The target is the methanogenesis regulatory protein FilR1 middle domain-containing protein from Methanobrevibacter.

Target sequence: MSSNFDNIDNQERFWEDHAIKSIPTRFLKGISSFSGVSSVKSSITEFAKPINVYLENIKKSTDICMILPVFSKIFMDSIYEALIDHEGHLDLLTTKTIYDLIVKSDSENYFKALVRDKKIDYYIVEDISNIFFTVSDIFASIFLFYDDSVFDNSEMLLVDGESGIEDAYRFYNSYKKYILK

Starting minibinder: MKLEVSRVFRSPDDPNKIVIEVNIVIPSLGFTARDRIEVDDPGEIRRIRLTLTVATGESKEVLVDFSNVEPPRR

Modelled complex:
């Protein structure tokens, strides 16, 4: 049975000079073993490509699980659109600070209505790892932050194969159990 | 969208490449992001106007200064 070593060198560079101390080592190793991981990188002709590819995938998603250490109204609006259009669900891990920003930005009451209707389940933790992790029925993605806490949009890890998506759901569920204890 | 070049340095992985770090401020994004892009070493040229194209087809120009980039080792 062949092993999947295709991404070892690229994944090492992905982790270097990034703020990963808040991520327990076993979870970093889990990500390294996802099946079918690829890299989406910015370039001169496709500048800011990672965020754009992410938003395209979110808008097509139905069932979404997310580790959210950063607030963005664009991300939340794209999620609301996906959940409404597809009768979907979001499972959300975030902090009090990010949650308060989500609620403050919800002028059209989309978040409020989706929570009322059980389309969003959210969990607030005091400390969350500096990893922007998403898994849905069609993809998984990982963004990191530089050591100075700035969001790294130059590279996103992407998983869009069925086996790798299953790996990503197992990672999310294991992490959720860990962080909520 | 506002772009600001923050650092310019020689790639640690490829001495023929220069890394350009660009901070991105998009008000609707809600946070500052940073892209790193690679270009070929421009040789003796000190400055260029670099055109960056985003997925929507919009182009933005940044001025990139290579004067302080370390030369490749001999």
């Amino acid at each position: 049975m062949s092993s999947n070593f295709d991404n070892i060198d690229n994944q090492e560079r992905f982790w270097e000079d990034h703020a990963i101390k808040s991520i327990p080592t076993r979870f970093l190793k889990g990500i390294s073993s996802f099946s079918g991981v690829s890299s989406v990188k910015s370039s001169i002709t496709e500048f800011a490509k990672p965020i754009n590819v992410y938003l395209e995938n979110i808008k097509k998603s139905t069932d979404i699980c997310m580790i959210l250490p950063v607030f963005s109204k664009i991300f939340m609006d794209s999620i609301y659109e996906a959940l409404i259009d597809h009768e979907g669900h979001l499972d959300l891990l975030t902090t009090k600070t990010i949650y308060d920003l989500i609620v403050k930005s919800d002028s059209e009451n989309y978040f409020k209505a989706l929570v009322r209707d059980k389309k969003i389940d959210y969990y607030i933790v005091e400390d969350i790892s500096n990893i922007f992790f998403t898994v849905s029925d069609i993809f998984a993605s990982i963004f990191l932050f530089y050591d100075d806490s700035v969001f790294d949009n130059s590279e996103m890890l992407l998983v869009d194969g069925e086996s790798g998506i299953e790996d990503a759901y197992r990672f999310y569920n294991s992490y959720k159990k860990y962080i909520l204890k | 969208m506002k772009l600001e070049v923050s650092r310019v340095f020689r790639s640690p992985d490829d001495p023929n490449k220069i890394v350009i770090e660009v901070n991105i401020v998009i008000p609707s994004l809600g946070f500052t992001a940073r892209d790193r892009i690679e270009v070929d070493d421009p040789g003796e040229i000190r400055r260029i106007r670099l055109t960056l194209t985003v997925a929507t087809g919009e182009s933005k120009e940044v001025l990139v200064d290579f004067s302080n980039v370390e030369p490749p080792r001999r």

All structures and outcomes described here are computed, and none has been measured in an experiment.

The first step, L50->F/L52->N in the binder's fourth strand, probably lowers predicted affinity. F50 still touches target I44, while N52 replaces a hydrophobic contact with hydrogen bonds to the backbone of target I44 and F47. Binder T53 loses its backbone bonds to those same residues, so the new bonds may merely displace existing ones. The starting design remains the parent.

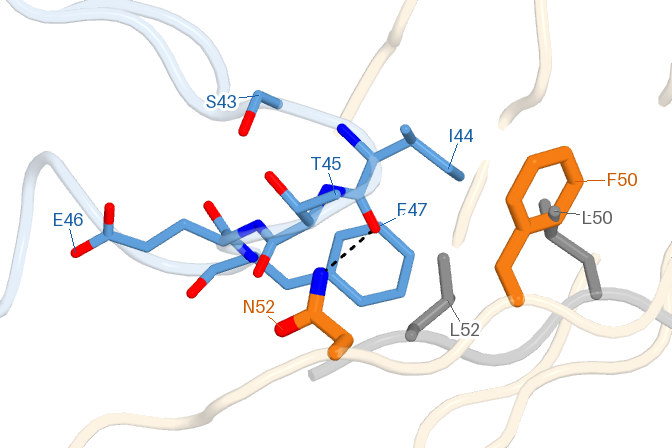
L50->F/L52->N beside target I44, E46 and F47, with old side chains gray, new ones orange and target residues blue. Here and below, any dashes link polar atoms that lie close in one sampled model; a bond that most other predictions lack is treated as absent in the text.

I24->W, in the second strand, is predicted to strengthen binding. The isoleucine touches only target F47, whereas tryptophan also reaches target N153, and its broad ring plausibly fills the space between them better. Nearby, binder D35 gains hydrogen bonds to the target backbone at N153 and S154, though it now lies near the like charge of target D152. This design becomes the parent.

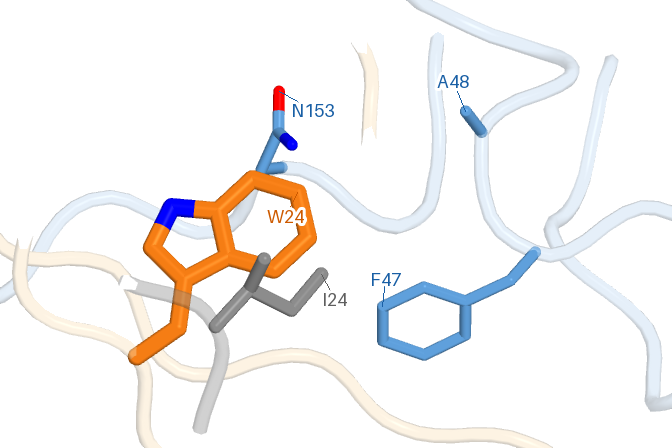
I24->W with target F47, A48 and N153.

With V22->Y/A55->L, computed binding stays about level. In the second strand, Y22 gives up the valine's contact with target F47, while loop position 55 moves from target I51 to I74. Gains and losses may cancel, and neither swap is kept.

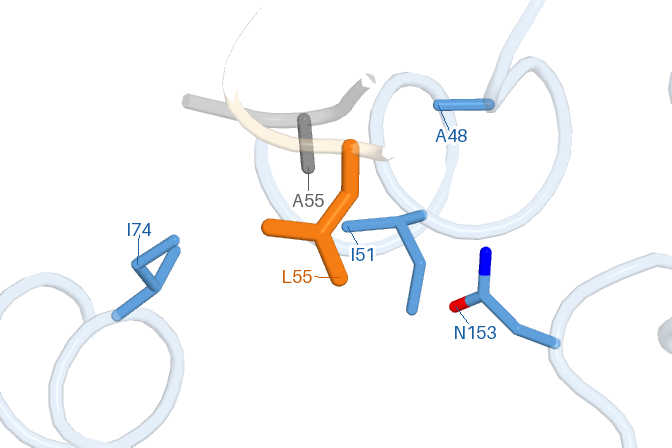
A55->L near target I51 and I74.

Predicted affinity falls sharply with A33->F/V39->T, both in the third strand. F33 adds target I51 and N153 to the alanine's contact with F151, and T39 stays against target I44. The ring may crowd its neighbors, or the threonine hydroxyl may suit a hydrophobic contact poorly; this step cannot separate the two.

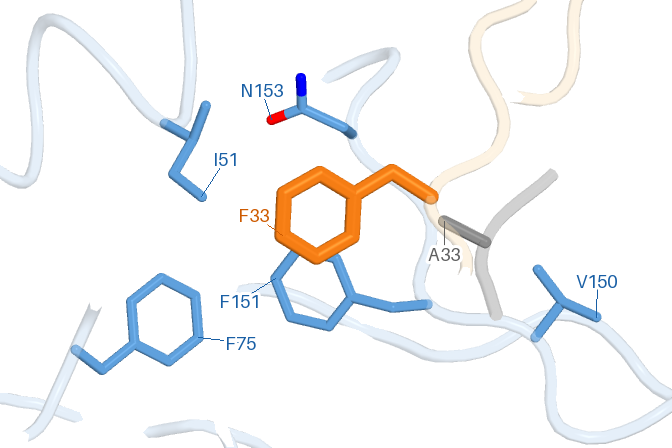
A33->F among target I51, F151 and N153.

V54->L makes little difference to predicted binding. Either side chain rests on target F47 from the fourth strand, so the extra carbon seems tolerated but unrewarded. The parent keeps valine.

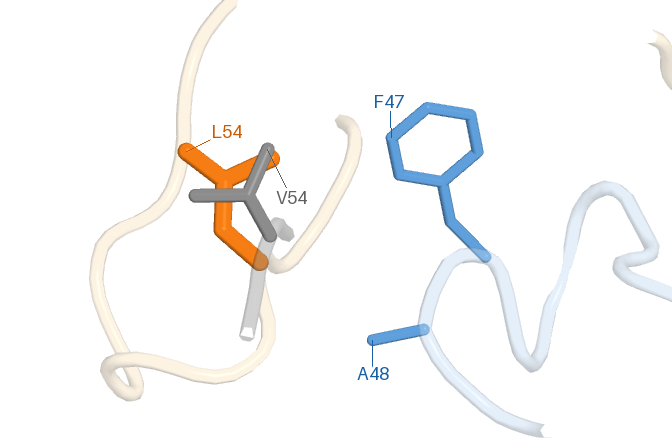
V54->L next to target F47 and A48.

The R34->K variant is predicted to bind more weakly. In the third strand, R34 lies against target Y146 and V150, forms a salt bridge with D148 and makes backbone hydrogen bonds to Y146 and F151. Lysine retains all of these, so the contacts alone do not explain the drop. Arginine's flat guanidinium group may fit between the aromatic ring and the carboxylate better than a compact amine does.

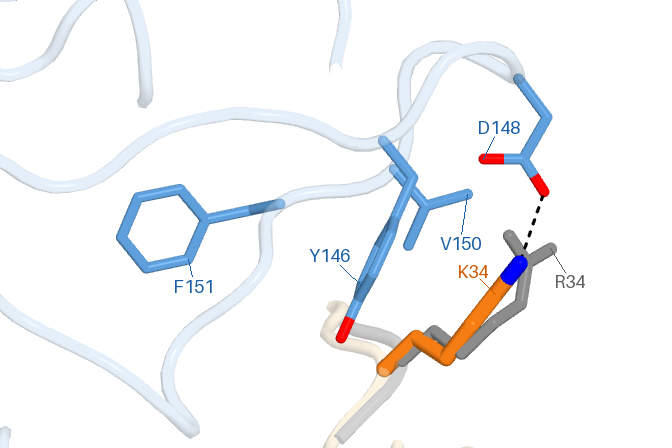
R34->K with target Y146, D148, V150 and F151.

Computed binding goes down steeply with R36->W. Further along the same strand, R36 forms a salt bridge with target D17, leans on Y146 and makes a backbone hydrogen bond to S154. Tryptophan touches all three but cannot pair with the negative charge, which is the likely cost.

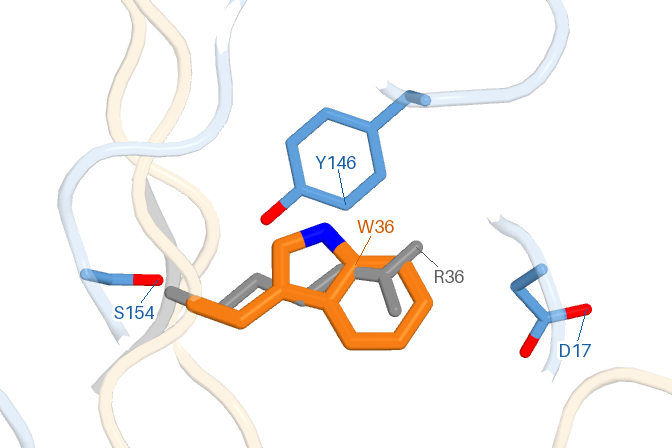
R36->W with target D17, Y146 and S154.

R34->Y makes the design far less likely to bind, by the model. No reliable bound arrangement emerges, so there are no new contacts to read. A neutral, rigid ring presumably cannot replace the arginine's salt bridge to target D148.

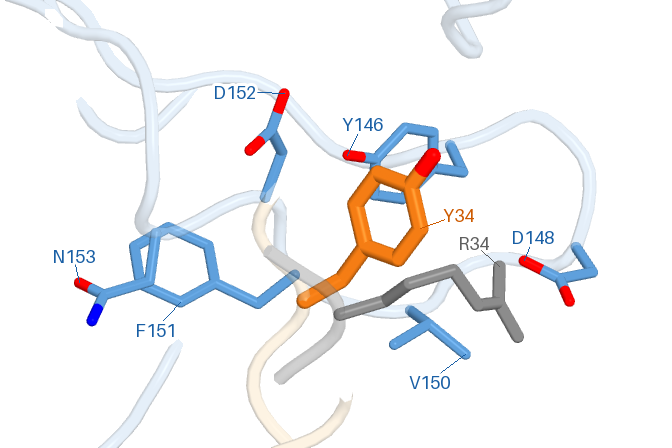
R34->Y, laid onto the parent's pose, near target Y146, D148 and F151.

With R34->H, predicted affinity falls a long way, and the binder's placement is again uncertain. Histidine is shorter than arginine and mostly uncharged at neutral pH, which probably makes it a poor partner for target D148.

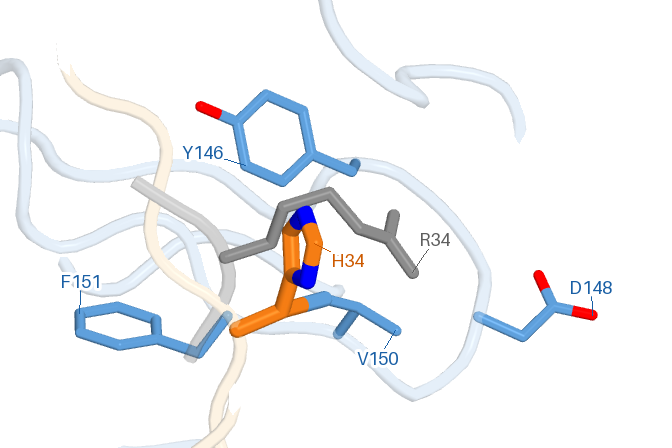
R34->H beside target Y146, D148 and V150.

L29->Y leaves predicted affinity essentially unchanged. This binder loop residue lies against target K73 as either leucine or tyrosine, and the ring finds no additional partner. Leucine stays.

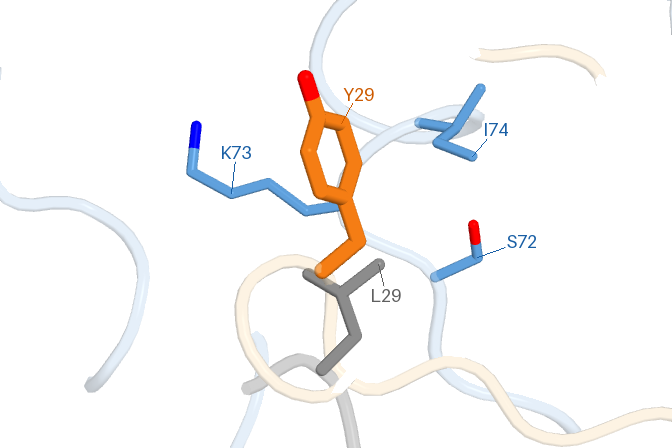
L29->Y with target S72, K73 and I74.

D35->F is predicted to weaken binding greatly. From the middle of the third strand, the parent's aspartate hydrogen-bonds to the backbone of target N153 and S154. Phenylalanine still touches both, along with target F47, but cannot make those bonds, and binder W24 loses its contact with F47. The swap does remove the charge near target D152, yet a small polar group seems to matter more.

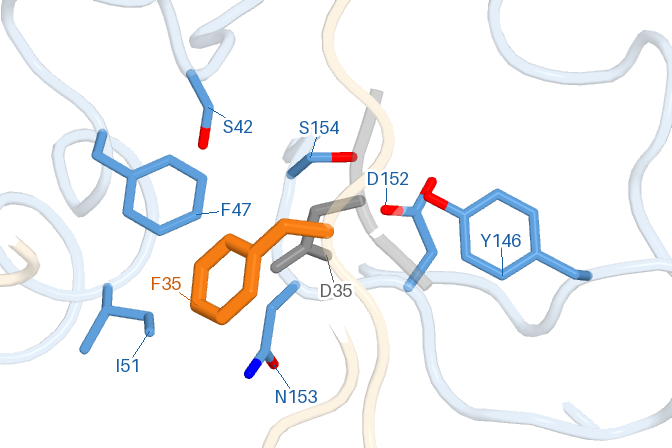
D35->F among target F47, D152, N153 and S154.

For D13->Y/R34->L, computed binding goes down sharply, and the model cannot place the binder with confidence. The swaps remove the salt bridges from binder loop residue D13 to target R13 and from binder R34 to target D148. Earlier steps suggest that losing R34 could be enough, so the importance of D13 remains unclear.

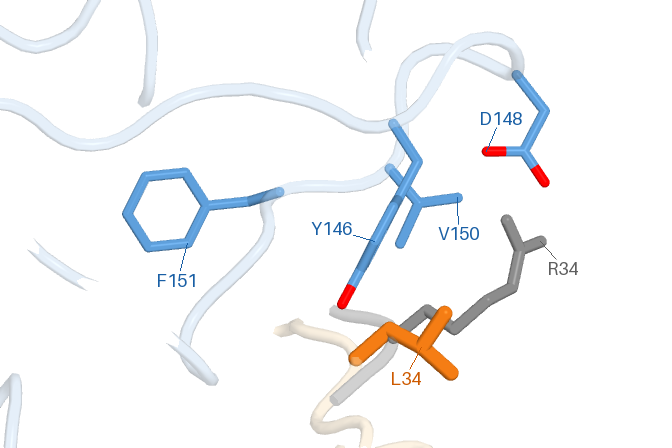
R34->L near target Y146, D148 and V150.

The R34->M design is predicted to bind much more weakly, also without a dependable pose. Methionine is long and flexible, like arginine's stem, but has no charge. Since only lysine has preserved the bound arrangement among the replacements, positive charge opposite target D148 appears central.

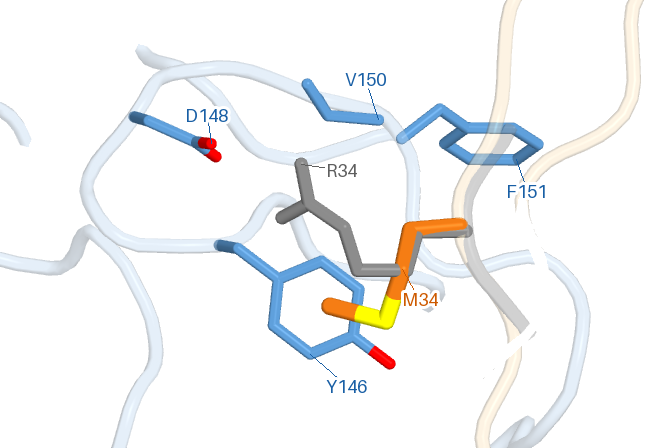
R34->M, laid onto the parent's pose, with target Y146, D148 and V150.

Computed binding holds steady with I37->L. Both isomers reach from the third strand to target S42, S43, I44 and F47, suggesting that the position of the branch matters little. The parent is unchanged.

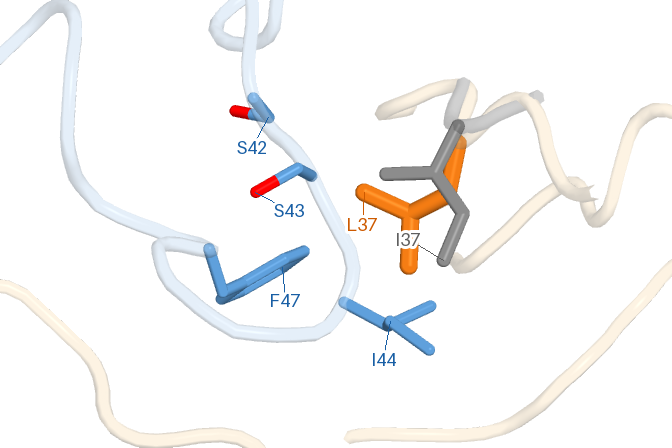
I37->L against target S42, S43, I44 and F47.

R36->F brings a large fall in predicted affinity. The ring keeps contact with target Y146 but loses the salt bridge to D17 and the backbone bond to S154. Tryptophan keeps that backbone bond and also fares badly, which points to the missing charge as the shared cause.

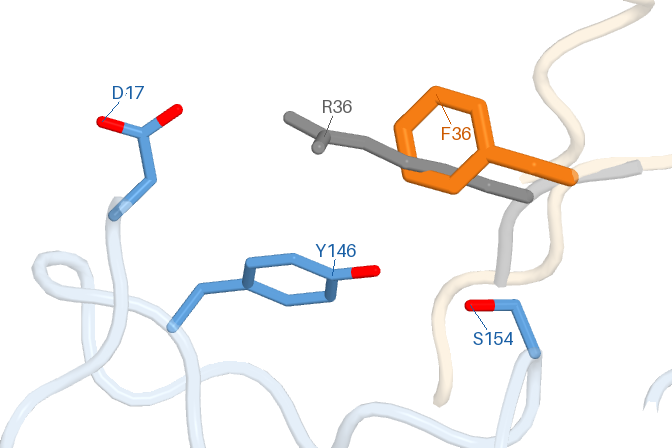
R36->F with target D17, Y146 and S154.

With A33->G/R73->E, predicted affinity rises. G33 only grazes target F151, which its methyl group used to rest on, and binder W24 now reaches that ring. Binder R34 regains a backbone bond with target N153, while binder D35 is no longer close to target D152. Removing the methyl may let the surfaces settle together. Loop position 73 has no consistent target contact with either charge, but a longer-range electrostatic effect is possible, so neither swap can take sole credit. Both pass into the new parent.

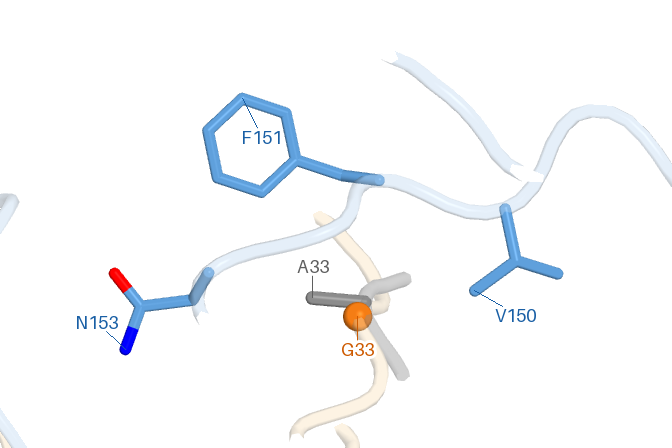
A33->G near target V150, F151 and N153.

D35->N is predicted to strengthen binding greatly. Asparagine keeps the hydrogen bond to target S42 and now bonds to the backbone of target F47 and N153. Its amide can donate hydrogen bonds as well as accept them, and it avoids burying a negative charge, which probably suits this polar spot beside an aromatic ring. Binder L29 also gains a backbone bond with target K73, and binder F31 reaches target I51. The swap is kept.

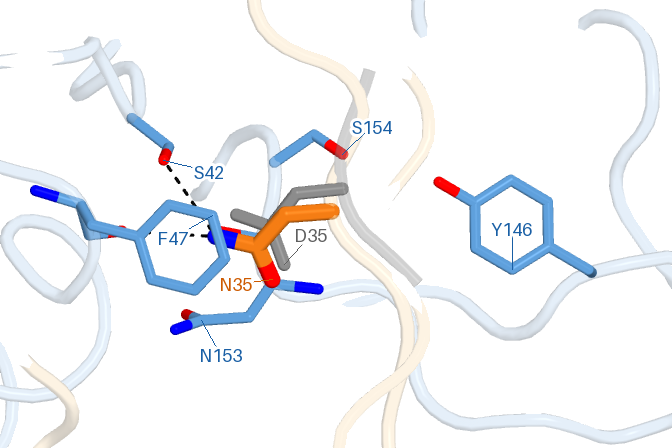
D35->N with target S42, F47 and N153.

The best design overall carries I24->W/A33->G/D35->N/R73->E. It has a confidently modelled interface and is predicted to bind far more tightly than the starting minibinder.

Final sequence: MKLEVSRVFRSPDDPNKIVIEVNWVIPSLGFTGRNRIEVDDPGEIRRIRLTLTVATGESKEVLVDFSNVEPPER

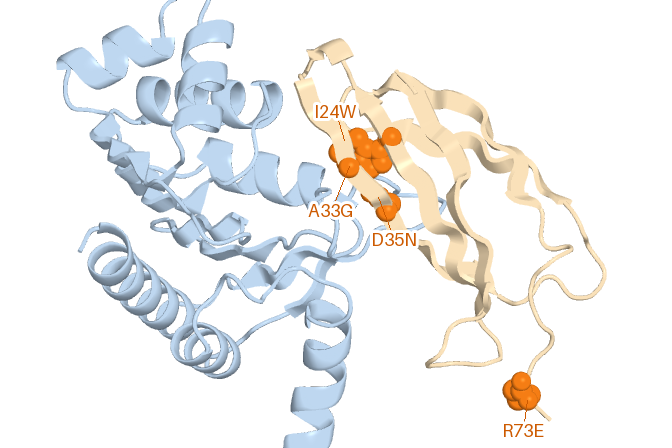
The final complex, with the target pale blue, the binder pale orange and the side chains that differ from the start as orange spheres.

For this target, the predictions favor a binder whose third strand pairs with the target backbone at F151 and N153. They favor arginine at binder position 34, facing target D148, and at 36, facing target D17. Between those, position 35 does best as a small, neutral hydrogen-bonding residue, asparagine.

Hydrophobic side chains supply much of the rest. Binder W24 spans target F47 and F151, and F31, never varied, sits among target I51, V70, F75 and F151. Binder V22, I37, V39, L50, L52 and V54 cover the target's I44 and F47 patch. Leucine at 37 or 54 and tyrosine at 29 are tolerated without predicted gain.

The predictions argue against replacing R34, even with lysine, and against aromatic rings at 35 or 36. More tentatively, because the evidence comes from paired swaps, they favor keeping position 33 small and positions 39 and 52 nonpolar.